Side-chain requirements of a minibinder designed against TsaE

A phenylalanine on a surface loop, just ahead of a β-strand flanked by arginines, marked the chosen site on the Actinomycetes tRNA threonylcarbamoyladenosine biosynthesis protein TsaE.

Target sequence: MPRSTGCWSGRARSNRKGASRNRRWWVAERQERVLPTVEDTEALGRELAAGLRAGDLVVLDGPLGAGKTALTRGIAAGLGVQGRVSSPTFIIARQHRAGQRDGADPVPLVHVDAYRLSGDLDELDALDLDTDLNQAVVVVEWGRGVVEHLTDRHLRVLLSREPDSEVRTAVWEWVD

Starting binder sequence: QPRPPFLRIPISPSMSIEEAVNHVVSEMEKNRTIPPGMSKEELIEILRKFLREDSPSTIRVRNQ

The 64-residue binder gathered two helices and their connecting loop around this target residue, Phe90, and paired its second strand with target Ile92 to Gln95. Below, residues numbered up to 64 belong to the binder and higher numbers to the target. Each variant was compared with the template, the best design at that point. All structures and their effects on binding were computed, not measured.

(1) Thr58→Ser was predicted to leave the binder sticking just as before, and the template was kept. Both residues paired with target Gln95 through the second strand's backbone, which apparently did not need the threonine methyl.

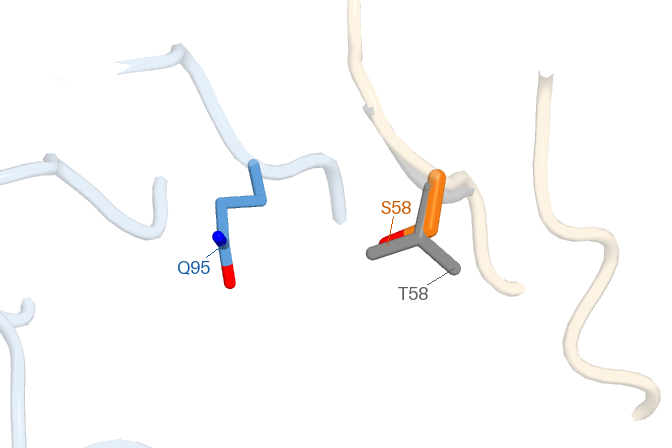
Thr58→Ser beside target Gln95, with the old side chain gray, the new one orange and target residues blue. Throughout, dashed lines are the polar contacts of just the one model drawn; the discussion ignores those that don't recur across predictions.

(2) Pro5→Asp, Ser12→Tyr and Ile59→Trp seemed to hurt predicted binding severely and were discarded. Pro5 had rested on target Ala126 and Ile59 on Ile91, while Ser12 grazed Arg97. The variant could not be placed reliably, so crowding of the paired strands by tryptophan remained only a conjecture.

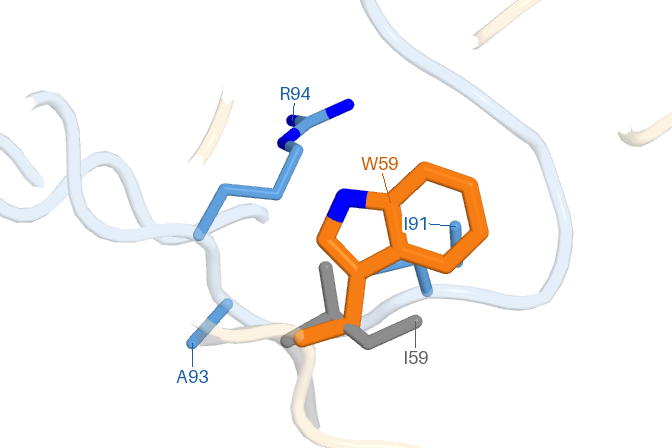
Ile59→Trp with target Ile91, Ala93 and Arg94.

(3) The Ile46→Gln variant was modelled to engage the target more strongly and became the template. Both side chains lay against target Phe90 from the second helix, so the contacts did not explain the gain. Glutamine may have covered the ring while better tolerating solvent.

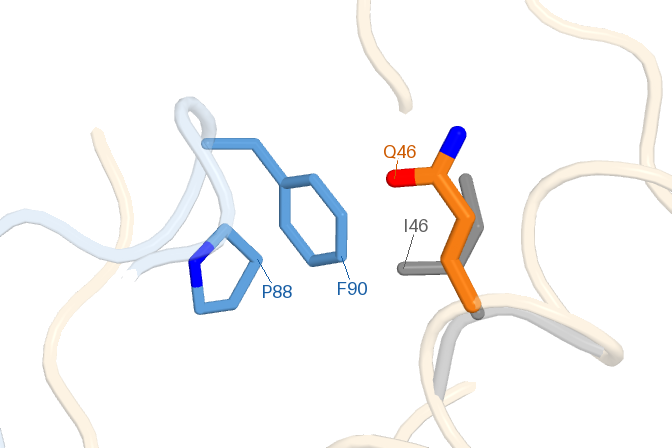
Ile46→Gln with target Pro88 and Phe90.

(4) Carrying Phe6→Tyr, Gln46→Met and Asp54→Met, the binder was predicted to bind worse and was set aside. From the first strand, Phe6 had nestled among target Ile92, Leu117, Glu123, Ala126 and Leu127; tyrosine kept only Leu127, hydrogen-bonding to its backbone and to Asp128. Met46 added contact with Pro88, but loop residue 54 lost its salt bridge to Arg94 and hydrogen bonds to Ser86 and His96. Either the lost packing or the lost polar contacts could have been responsible.

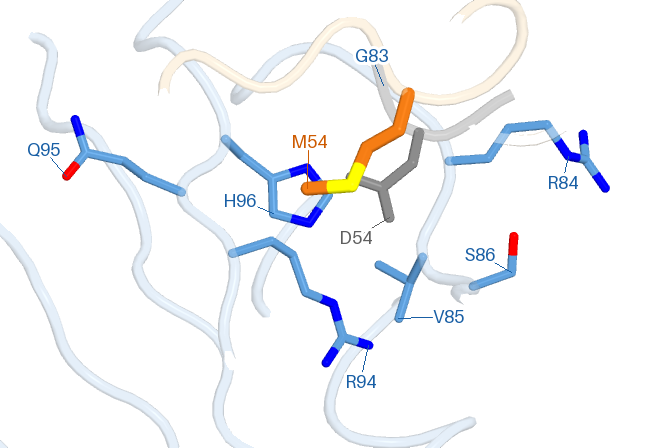
Asp54→Met with target residues including Ser86, Arg94 and His96.

(5) When Pro13→Ala, Phe50→Met, Ser55→His and Thr58→Tyr were applied, binding was expected to strengthen, and all four entered the template. In the loop, His55 added a side-chain hydrogen bond to target Arg97, while Tyr58 lay along Arg94 and Gln95 and hydrogen-bonded to Asp132. Ala13 drew back from Arg97, and Met50 lacked the contact with Pro88. The longer reach at 55 and 58 plausibly helped, although no mutation was isolated.

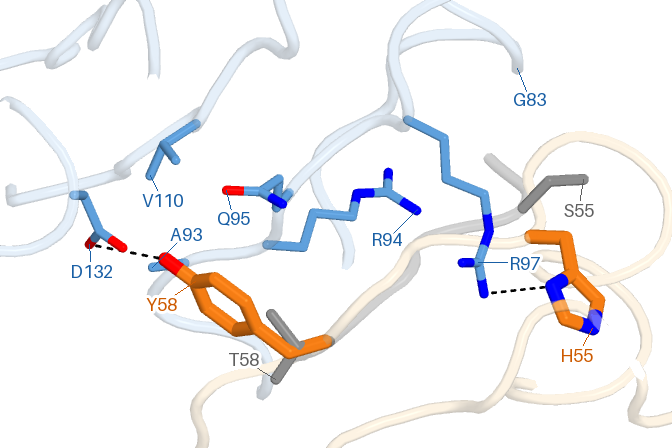
Thr58→Tyr and Ser55→His with target residues including Arg94, Gln95, Arg97 and Asp132.

(6) Lys30→Arg left the predicted grip much as it was and was not retained. Neither residue at this first-helix position made lasting contact with the target.

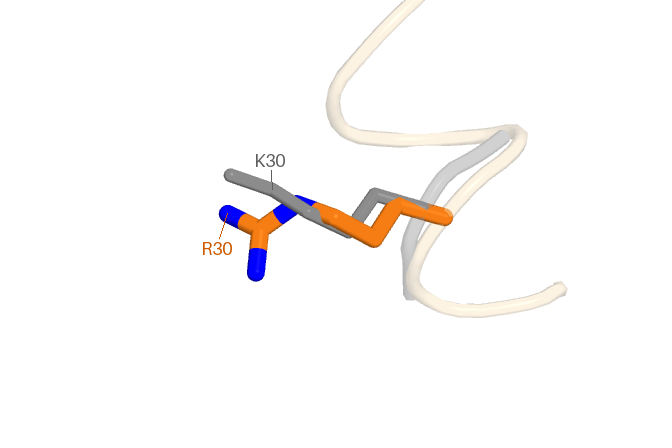
Lys30→Arg, with no target residue near enough to draw.

(7) Pro5→Phe, Met28→Ile, Asp54→Asn and Arg60→Tyr appeared to harm computed binding and were dropped. Phe5 reached target Asp122 and Glu123, but residue 28 of the first helix let go of Phe90. Neutral Asn54 lost the Arg94 salt bridge and His96 hydrogen bond, and Tyr60 kept the strand pairing but not the salt bridge to Asp132. Some of these losses presumably outweighed the added packing.

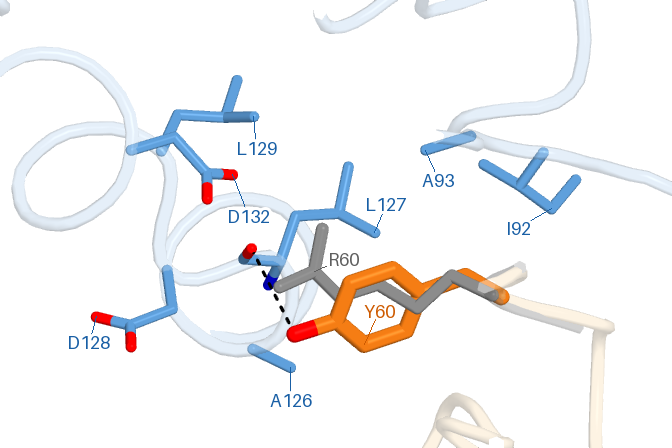
Arg60→Tyr with target residues including Ile92, Ala93, Leu127 and Asp132.

(8) The variant with Thr33→Ala, Met50→Phe and Tyr58→Thr was predicted to engage the target about as strongly as the template, which stood. Loop residue 33 stayed off the interface, Phe50 regained target Pro88, and Thr58 kept only the backbone pairing with Gln95. Either these changes offset one another, or the tyrosine's extra contacts were worth little.

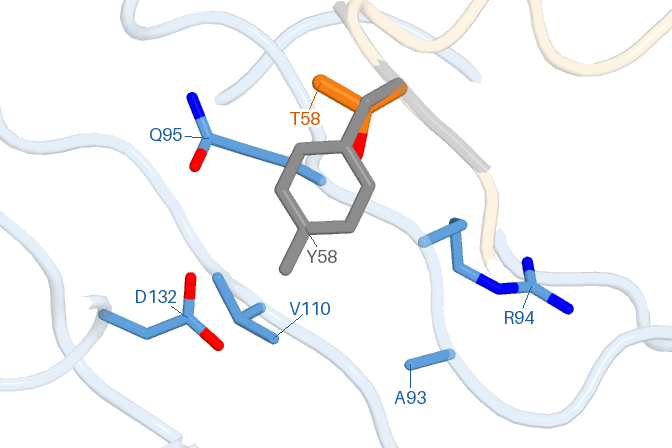
Tyr58→Thr with target residues including Arg94, Gln95 and Asp132.

(9) Carrying Ser12→Ala, Ile17→Thr and Thr33→Ala, the binder was computed to bind better and became the template. Residue 12 still only brushed target Arg97, and residues 17 and 33 had no stable partner there. Elsewhere, Met50 gained Pro88, while Asp54 lost its packing against His96 and Arg60 its salt bridge to Asp132. The contacts gave no clear explanation; an indirect effect through the binder's fold was possible.

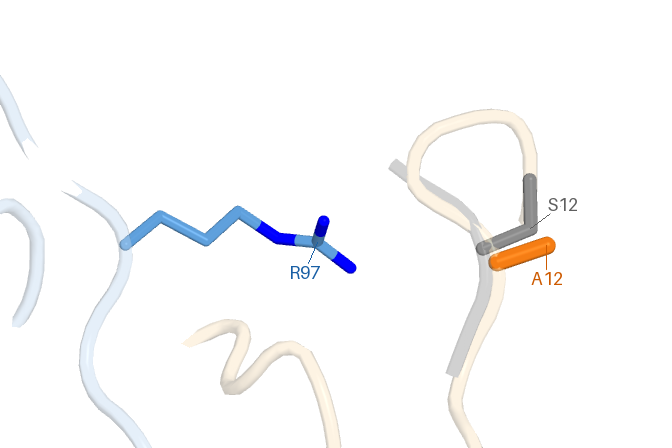
Ser12→Ala with target Arg97.

(10) With Met28→Trp, Arg60→Ile and Val61→Phe applied, binding was expected to weaken, and the template was kept. Trp28 and Phe61 both touched target Phe90, and Ile60 preserved the strand pairing but lost the hydrogen bond to the Leu127 backbone, which binder Arg8 took up. Met50 parted from Pro88 and Ile59 from Arg94, suggesting that the added bulk disturbed neighbouring packing.

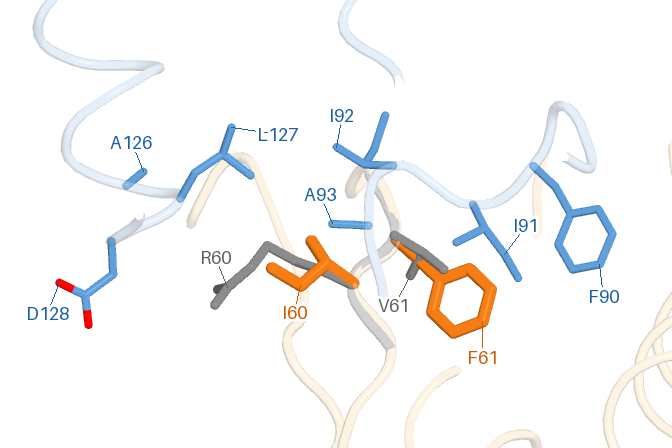
Arg60→Ile and Val61→Phe with target residues including Phe90, Ile91, Ile92 and Leu127.

(11) Ser57→Asp was predicted to make the binder stick far less tightly and was rejected. On the second strand, aspartate kept serine's bonds to target Gln95 and even added a salt bridge to Arg97. However, Asp54 lost its salt bridge to Arg94, Glu53 left Arg84, and binder Arg52 approached the like-charged Arg84. The new ion pair may have pulled the preceding loop out of position.

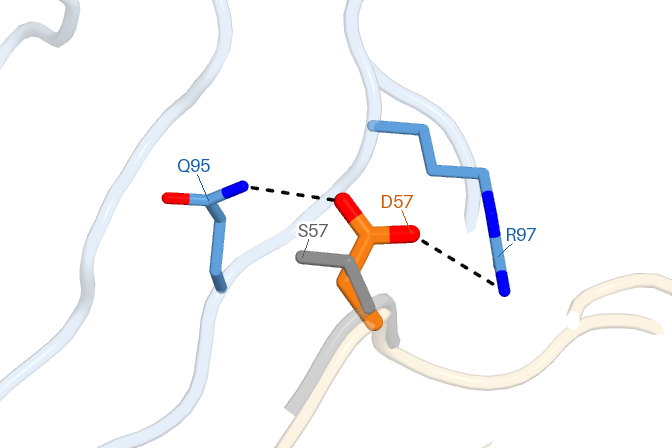
Ser57→Asp with target Gln95 and Arg97.

(12) Met50→Phe seemed not to matter for modelled binding, and methionine stayed. Both hydrophobic side chains covered target Pro88, Ile91 and Arg94 from the second helix. Glu53 lost its hold on Arg84 without net cost, although new packing appeared elsewhere, including Met38 on Phe90.

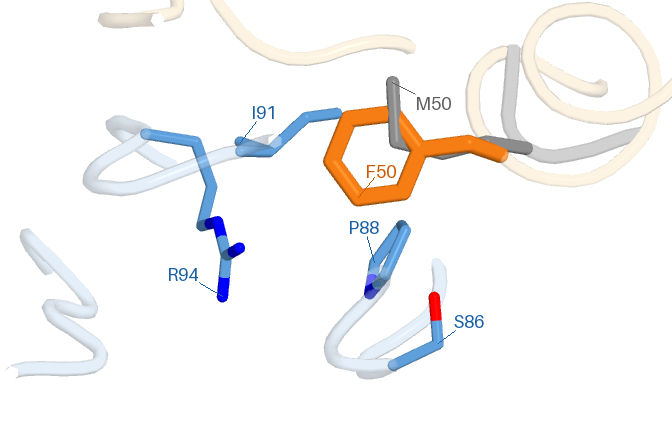
Met50→Phe with target Ser86, Pro88, Ile91 and Arg94.

(13) The variant with Lys40→Arg, His55→Met and Tyr58→Glu was predicted to engage the target less strongly and was discarded. Residue 40 lay outside the interface. Met55 gave up the side-chain hydrogen bond to target Arg97, and Glu58 lost the Gln95 packing and Asp132 hydrogen bond. Because threonine had been tolerated at 58, a negative charge near Asp132 or the loss of histidine was a likelier cause than the missing tyrosine.

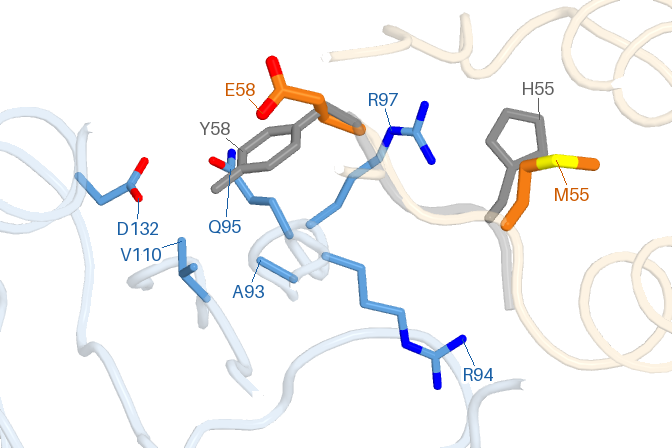
Tyr58→Glu and His55→Met with target residues including Gln95, Arg97 and Asp132.

(14) Carrying Glu53→Gln, the binder was computed to bind like the template, which was retained. At the end of the second helix, glutamine preserved the backbone bond and packing with target Arg84. Only the salt bridge disappeared, implying that it contributed little.

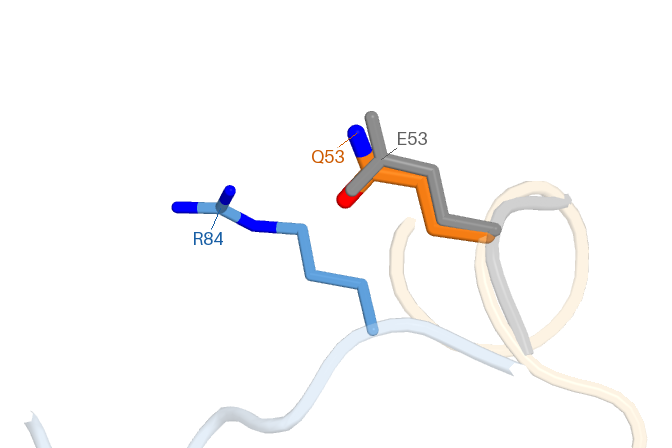
Glu53→Gln with target Arg84.

(15) When Ala13→Glu, Asp54→Ile, His55→Phe and Ile59→Met were applied, binding was expected to weaken greatly, and none was kept. Glu13 met target Arg97, but Ile54 could not reproduce the polar bonds to Arg94 and His96, nor Phe55 the side-chain bond to Arg97. Met59 held Ile91 but lost Arg94. A hydrophobic loop probably suited this basic surface poorly, although the effects were not separated.

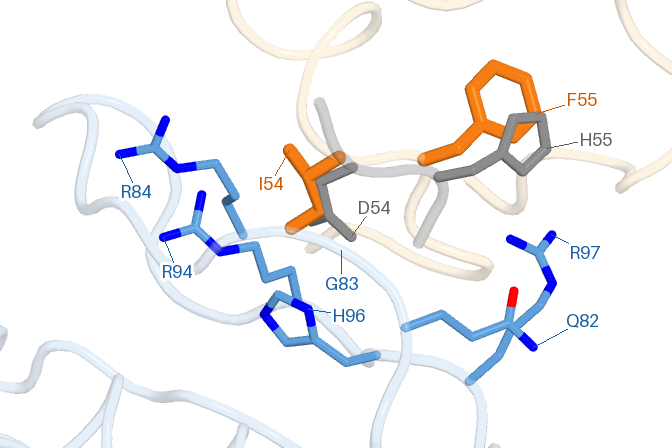
Asp54→Ile and His55→Phe with target residues including Arg84, Arg94, His96 and Arg97.

(16) Ala13→Val left predicted affinity essentially unchanged, so alanine remained. Valine leaned on target Arg97, which alanine had scarcely reached, but packing from this loop position apparently added little.

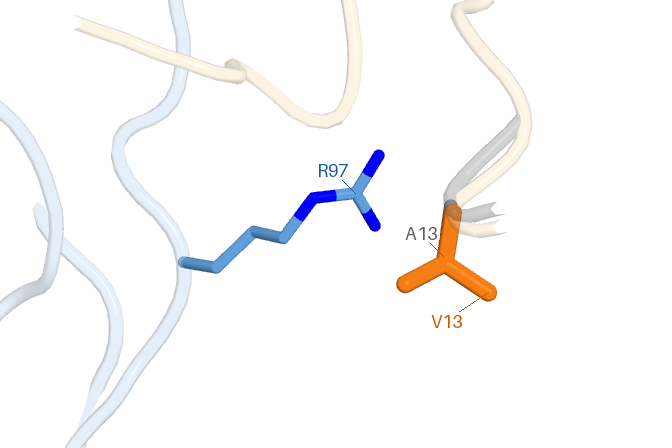
Ala13→Val with target Arg97.

(17) Leu43→Ile, Ile59→Lys and Arg60→Ala appeared to damage computed binding severely and were rejected. Leu43 had contacted target Phe90, Ile59 had lain against Ile91 and Arg94, and Arg60 against Ala93 and Leu127. No dependable model of the complex emerged. Placing lysine beside Arg94 and truncating Arg60 were both plausible causes.

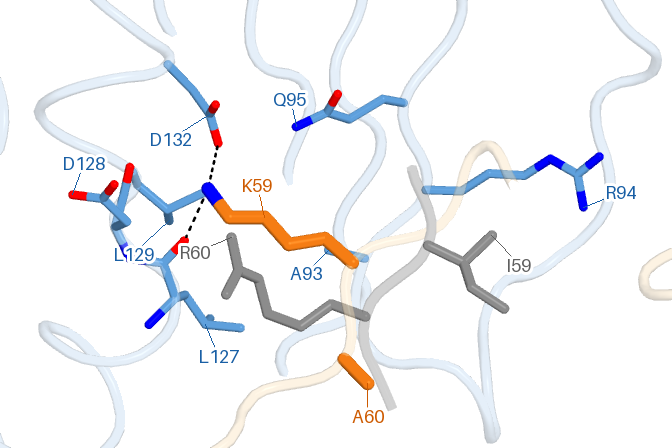
Arg60→Ala and Ile59→Lys with target residues including Ala93, Arg94, Leu127 and Asp132.

The best design was variant 9, predicted to bind far better than the starting binder. It combined Ser12→Ala, Pro13→Ala, Ile17→Thr, Thr33→Ala, Ile46→Gln, Phe50→Met, Ser55→His and Thr58→Tyr.

Final binder sequence: QPRPPFLRIPIAASMSTEEAVNHVVSEMEKNRAIPPGMSKEELIEQLRKMLREDHPSYIRVRNQ

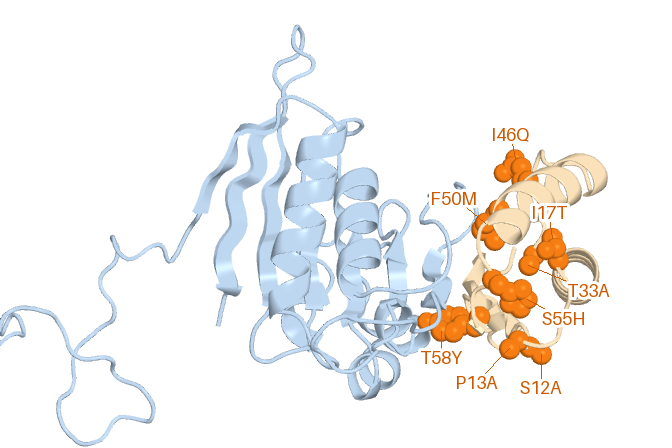
The final complex, with the target pale blue, the binder pale orange and side chains that differ from the start as orange spheres.

Overall, the predictions favored a binder strand paired with target Ile92 to Gln95, carrying small, neutral Ser57, aliphatic Ile59, long Arg60 and an uncharged, hydroxyl-bearing residue at 58. Around target Phe90, the favored design kept Met28, Pro35, Leu43 and Leu47, with glutamine preferred to isoleucine at 46. Methionine or phenylalanine served at 50, and Phe6 covered the patch around target Leu127. The basic surface at target Arg94, His96 and Arg97 was best met by acidic Asp54 and hydrogen-bonding His55, whereas charge at 53 was dispensable.

The predictions most clearly disfavored aspartate at 57, despite its new salt bridge. On the weaker evidence of combined mutations, they also argued against replacing Asp54, Ile59 or Arg60, placing an acid at 58, and crowding target Phe90 with larger aromatic side chains.